# A minibinder against a Hyphomicrobiales plasmid stabilization protein

The binder covered a largely hydrophobic loop on a plasmid stabilization system protein from Hyphomicrobiales, along with the helix leading into that loop and part of a neighbouring strand. Charged and polar side chains bordered the patch.

Target sequence: MKLVFDDQALADIENIFRWISQDNAAAAKAVVDRLLGSIELLISFPLIGRVGRESGTFEWVVPRLPYIVVYEIHQHADQVLITAVFHGAQDRSRDTEDSE

Starting binder, 84 residues: MSIFEEQVEFFEKLSERFGIKDLLGEERYEEALEALKDAVENNPEQAEMLVEGLMVNYGLYELDDDDELVRMARRILRRLRAAQ

The predicted pose of the binder on its target:
Amino acid sequence: MKLVFDDQALADIENIFRWISQDNAAAAKAVVDRLLGSIELLISFPLIGRVGRESGTFEWVVPRLPYIVVYEIHQHADQVLITAVFHGAQDRSRDTEDSE
Amino acid sequence: MSIFEEQVEFFEKLSERFGIKDLLGEERYEEALEALKDAVENNPEQAEMLVEGLMVNYGLYELDDDDELVRMARRILRRLRAAQ
């Protein structure tokens, strides 16, 4: 399968890097490297995430990091689309417009 | 009783409980099983990440300690960590 990142997911990863870099650039690189390595698991293991709150999505909690990866499996395109990455401790505070 | 067999059995039982095979279809499910075997053989840190992630994503940490999937996952993690 092919790994594809939506623009939002790329922005999320860049924001994580910038957030950590304020204190430690080497740590920021290590976190992003681990995050990207974990995301690559989805190429081979699209089943490792749970069904996401949005229809047609899955959510993957990155082990030993506080991040959650949101993705879609597009079987006809043979691709995994990464749609978002967010901090697990902050997932309750992200977009609450769907809380109706 | 290999760790491969344990991980495959764990994944199959998890999939049965959650309906993952029905969600992804036979072909994708079989591809995932093969990739799991490859990770266990060639990348034990990646295999550990998979089991930990499945425990979190399917809420296994919230289940009773004597739940079959919980016991299997914890045993697999102990074996993977000991092999490293």

All structures and binding outcomes here came from computational prediction, with nothing measured in the lab. Each mutant was made from the current lead, meaning the best design up to that point, and compared with it.

## The strand contact and its surroundings

The Q46L/N57Y mutant was predicted to be a weaker binder than the starting design. Both positions lay in the binder's third helix. Q46 had rested against target L41, while N57 had fitted against target G49, W60 and V61 and hydrogen-bonded to the backbone of V61. The mutant could not be placed reliably on the target. A tyrosine ring may have been too large for the space the small amide occupied, but the effects of the two changes could not be separated. Neither was kept.

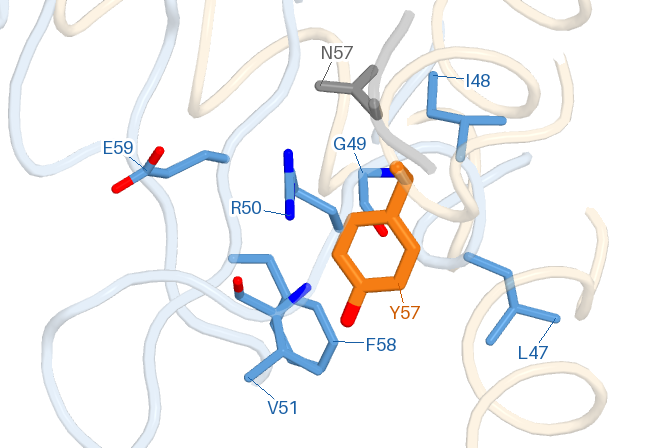
N57Y overlaid on the earlier design's pose near target I48, G49, R50 and E59, with the old side chain gray, the new one orange and target residues blue. Only one of the repeated predictions is pictured each time, with dashes for its possible hydrogen bonds; the description keeps to bonds found in a majority of the models.

Adding Y61D to the binder made no appreciable difference to predicted binding. This binder loop position had no steady contact with the target as either tyrosine or aspartate, which probably explains why a new charge was tolerated. Some contacts shifted elsewhere, with binder R28 reaching target L47 and binder I20 leaving it. The starting design remained the current lead.

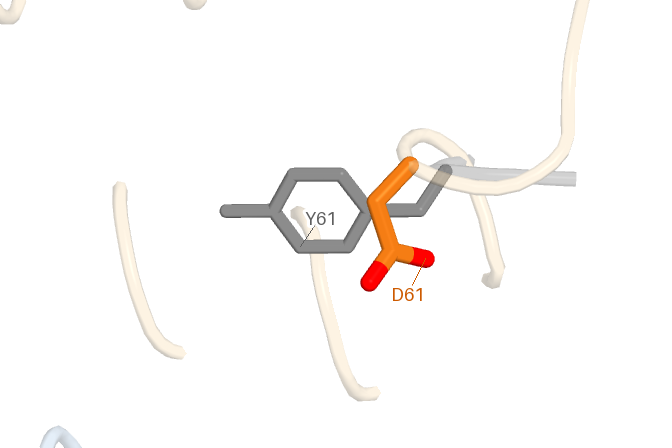
Y61D, with no target residue near enough to be drawn.

With V56L present, the binder's modelled hold on the target stayed about the same. Valine in the third helix had leaned on target V61, and leucine did likewise. The longer side chain found no additional partner, and the change was not carried forward.

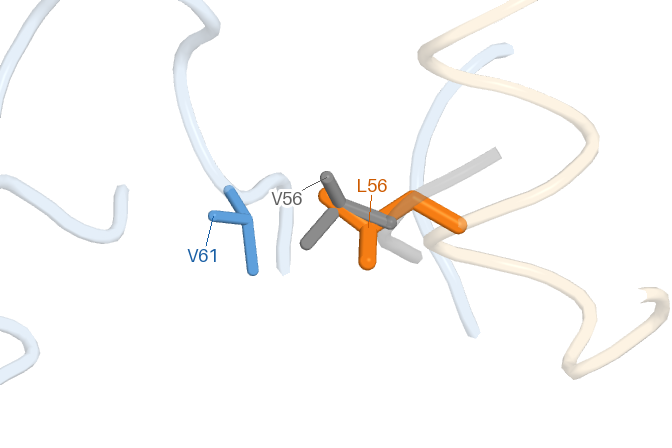
V56L beside target V61.

Against the target, the A35E/N57F form was predicted to perform worse than the current lead. A35, in the binder's second helix, had sat against target S44 and F45, and glutamate brought both bulk and charge to that spot. Phenylalanine at binder position 57 had no side-chain group able to hydrogen-bond to the backbone of target V61. Either change could have done the damage, and no dependable bound structure emerged to distinguish them. Both were dropped.

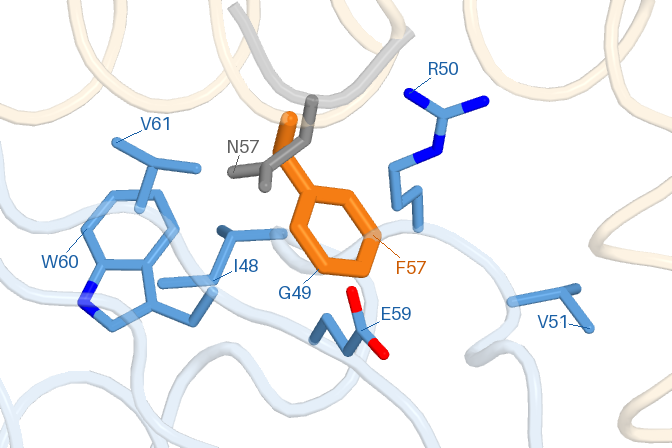
N57F overlaid on the earlier design's pose, with target G49, R50, W60 and V61.

The V56I mutant was about equal to the current lead in computed binding and was not kept. Isoleucine preserved the contact with target V61, as leucine had. This position appeared to accept aliphatic side chains without much regard to their branching.

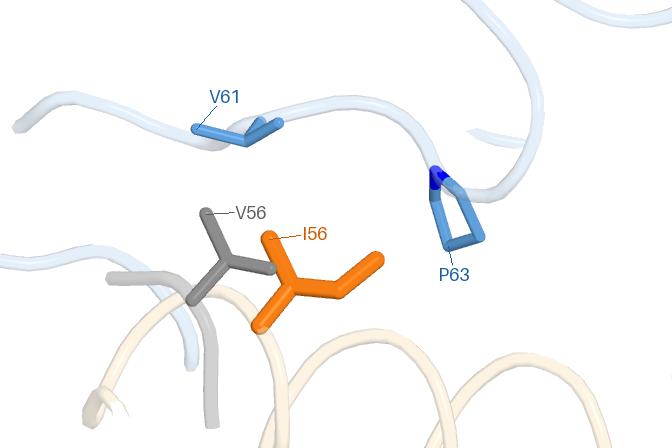
V56I with target V61 and P63.

## The target helix and F45

Adding A35V alone weakened predicted binding, and it was discarded. Alanine's methyl group had lain against target S44 and F45, whereas the valine mutant had no trustworthy placement. Since valine is also nonpolar, crowding seemed the likeliest cause. That reading would also fit the earlier mutant carrying glutamate here.

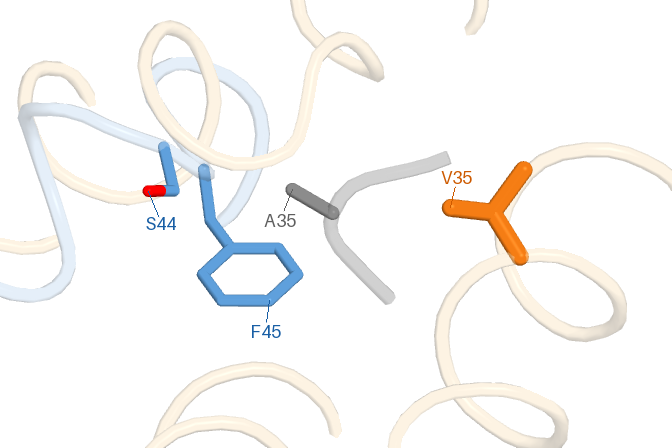
A35V overlaid on the earlier design's pose beside target S44 and F45.

With E45K in place, the binder's hold was predicted to stay much as it was. Neither glutamate nor lysine, near the start of the third helix, engaged the target steadily, so the charge reversal apparently had little to act on. Binder M49 and L50 picked up contacts with target G37 and L41 respectively, while binder I20, L24 and R28 lost some of theirs. The current lead was unchanged.

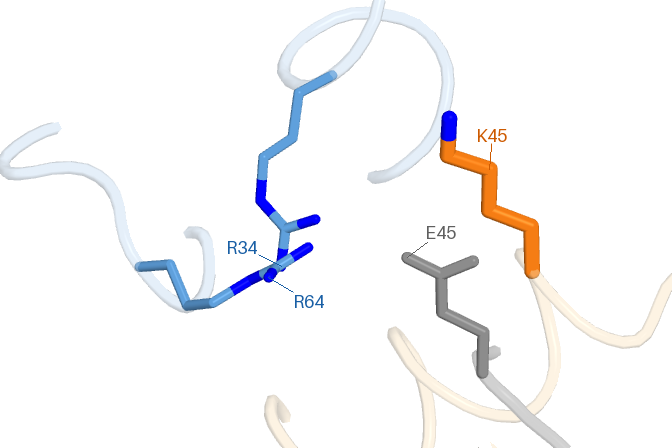
E45K with target R34 and R64.

The Q46S form performed better against the target than the current lead in the prediction, and replaced it. Glutamine had pressed on target L41, whereas serine only grazed it. No new contact accounted for the gain, and some were lost, including that between binder A35 and target F45. One possibility was that a long polar side chain had been a poor neighbour for this hydrophobic part of the target.

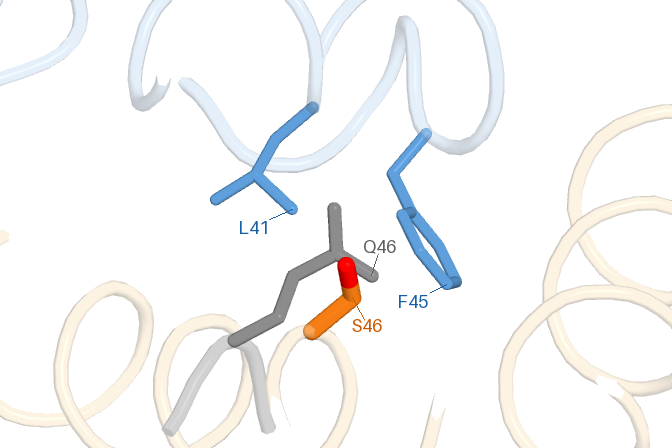
Q46S near target L41 and F45.

The A39M mutant was predicted to be a far stronger binder than the current lead. Alanine in the second helix had reached only target F45, but methionine lay across both F45 and L41. Its flexible, nonpolar side chain plausibly filled space that alanine had left open. Other binder residues adjusted as well: A32 moved from target L47 to F45, L50 gained target L41, and E52 met target P63. The current lead now carried Q46S and A39M.

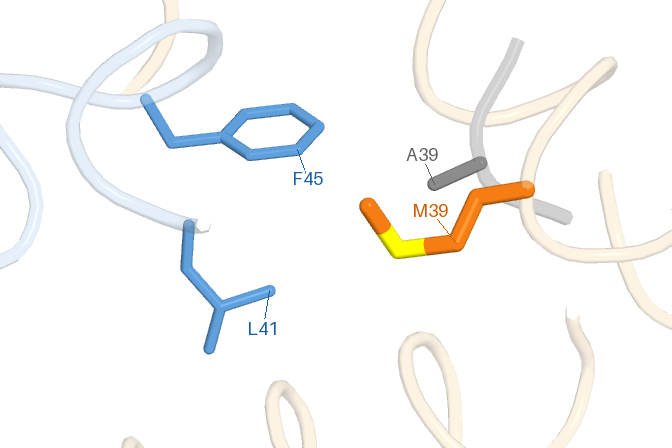
A39M with target L41 and F45, the old binder overlaid on the new pose.

## The target loop, strand and flanking arginines

Adding N57L made predicted binding much weaker, and the change was rejected. In the current lead, the asparagine had nestled against target W60 and V61 and hydrogen-bonded to the V61 backbone, while its own backbone bonded to target R50. The leucine mutant yielded no reliable complex. Leucine is close to asparagine in size but lacks the amide, so this single change suggested that the site needed hydrogen bonding as well as a good fit.

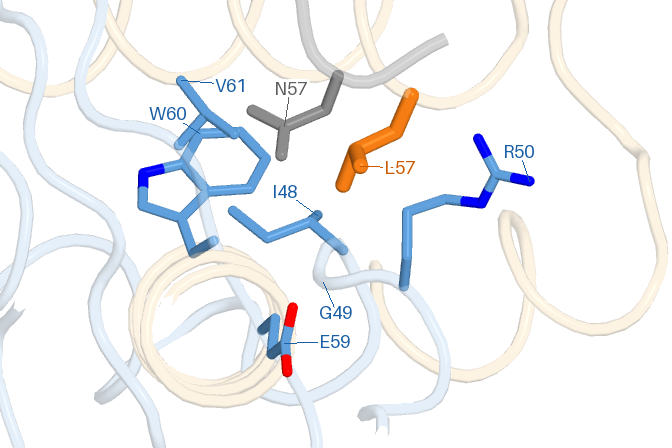
N57L overlaid on the earlier design's pose among target R50, E59, W60 and V61.

With L23Q and D65E present, the binder's computed hold loosened sharply. Both changes lay in binder loops. L23 had brushed target L47 and I48, and glutamine made no steady contact; position 65 had none before or after. Binder L50 also lost its contact with target I48, although binder A35 regained target F45. These modest shifts did not readily explain so large a drop, and neither change was retained.

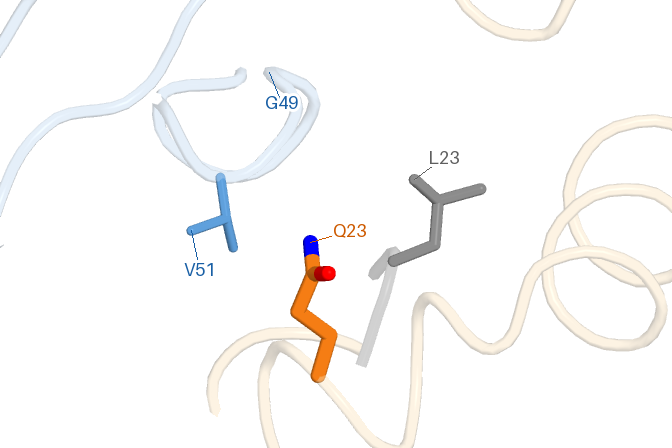
L23Q near target G49 and V51, the old binder overlaid on the new pose.

Against the target, the D22A/L23Q form was predicted to perform far worse than the current lead and was also set aside. Alanine lost the faint contact that binder D22 had made with target L47, and Q23 skimmed only L47. Farther away, binder L54 left target W60, and binder Y58 lost both its hydrogen bond to the backbone of target I48 and its contact with target R50. L23Q was common to this mutant and the previous one, which made it a suspect, but it was never tested alone.

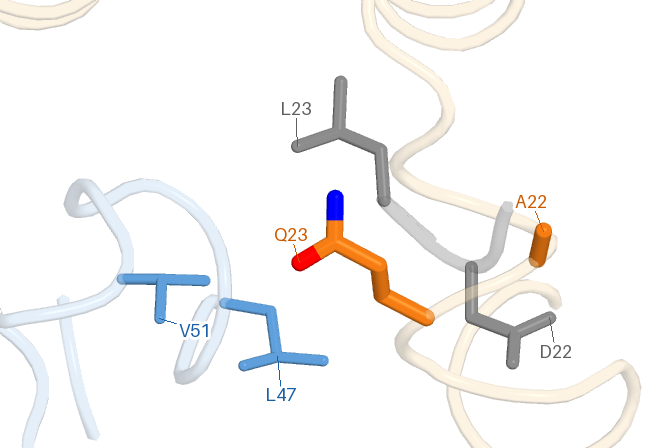
D22A and L23Q with target L47 and V51, the old binder overlaid on the new pose.

The N57Q mutant was modelled as a much weaker binder than the current lead. Glutamine kept the amide and still hydrogen-bonded to the backbone of target V61, adding a bond to the backbone of target E59. However, it now lay against target G49, R50 and W60, no longer packed against V61, and lacked the bond from its own backbone to R50. The extra methylene may have forced a less favorable geometry. Asparagine stayed.

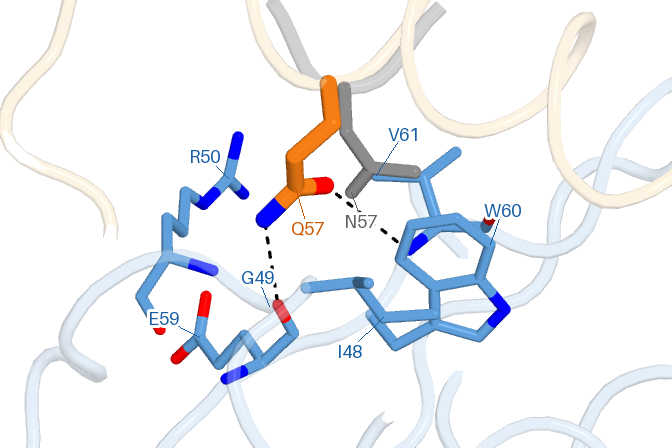
N57Q among target G49, R50, E59, W60 and V61.

Adding E52Y weakened predicted binding greatly. In the current lead, this third-helix glutamate had formed salt bridges with target R34 and R64 and rested against target P63. Tyrosine replaced the negative charge with a bulky neutral ring, and no convincing bound arrangement was found. Losing the partner for the arginines was a plausible cause, and the change was dropped.

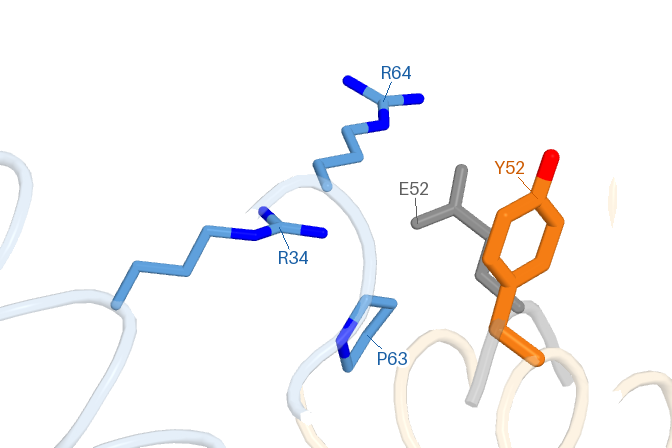
E52Y overlaid on the earlier design's pose with target R34, P63 and R64.

With E52I present, the binder's predicted hold also loosened greatly. Isoleucine might have suited target P63, but it could not pair with target R34 or R64, and the mutant's position on the target was again uncertain. Similar results from an aromatic and a smaller aliphatic residue pointed toward the missing carboxylate as the shared problem. Glutamate was retained.

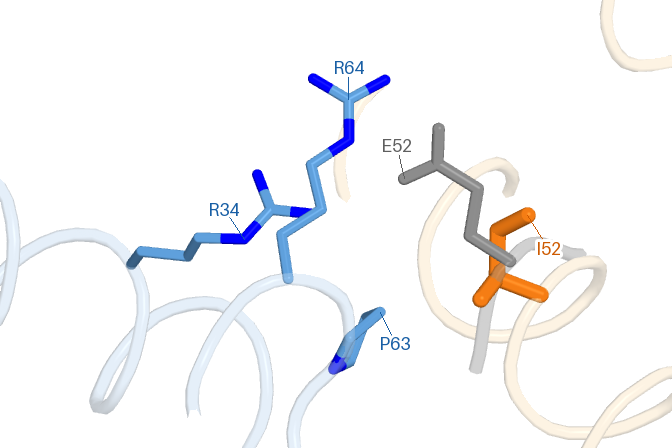
E52I overlaid on the earlier design's pose with target R34, P63 and R64.

The F11M/L23G form was computed to perform better against the target than the current lead, and both changes were kept. In the binder's first helix, F11 had only just reached target F45, whereas methionine settled against it. Glycine at binder position 23 made glancing contact with target L47 and Q75, and neighbouring binder L24 gained packing against Q75. Better coverage of F45, a more adaptable loop, or both could have contributed. Leucine was evidently dispensable at position 23 in this setting, so its loss alone seemed an unlikely explanation for the L23Q results.

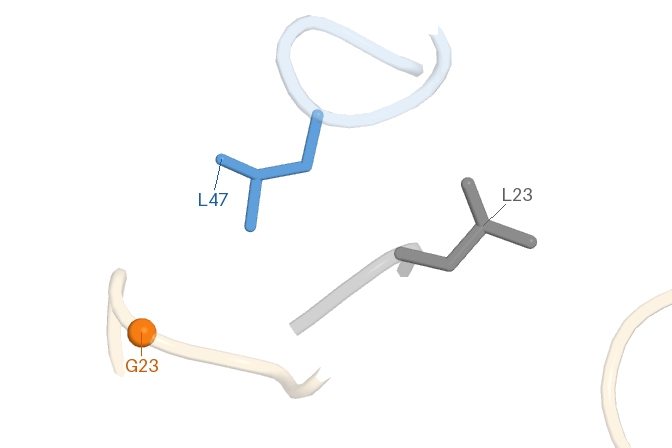
L23G beside target L47.

## The interface as a whole

The best design overall carried F11M, L23G, A39M and Q46S. It was predicted to bind far better than the starting design, and its interface was modelled with confidence.

Final binder sequence: MSIFEEQVEFMEKLSERFGIKDGLGEERYEEALEALKDMVENNPESAEMLVEGLMVNYGLYELDDDDELVRMARRILRRLRAAQ

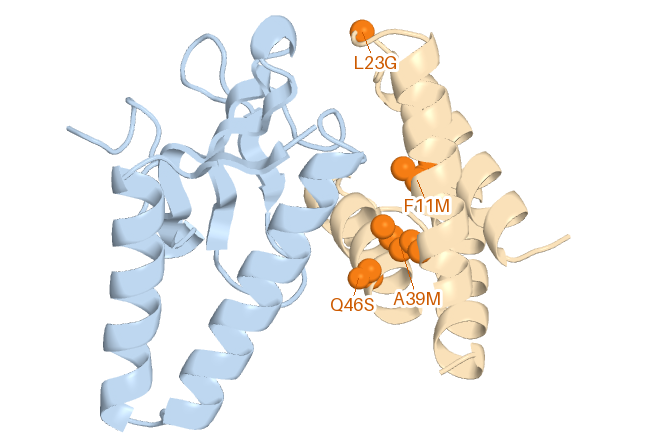
The whole final complex, with the target pale blue, the binder pale orange and side chains that differ from the start shown as orange spheres.

The predictions favored a binder that covered target L41, F45, L47 and I48 with nonpolar side chains. Methionine at binder position 39 gave the clearest gain, joining binder M11, A32, L36 and L50 around target F45. Binder I20 and L24 covered target L47, while binder L54 and Y58 lay against target I48, with Y58 also hydrogen-bonding to the target loop's backbone. Larger side chains were not always preferred: alanine fared better than valine at binder position 35, and serine better than glutamine at position 46.

Beside this patch, the predictions favored asparagine at binder position 57, facing the backbone of target V61, and glutamate at position 52, facing target R34 and R64. Binder position 56 accepted valine, leucine or isoleucine, and positions 45 and 61 tolerated the charge changes tried. The changes to avoid, by these predictions, were a longer or nonpolar side chain at 57, an uncharged hydrophobic one at 52, extra bulk at 35 and, less certainly, glutamine at 23.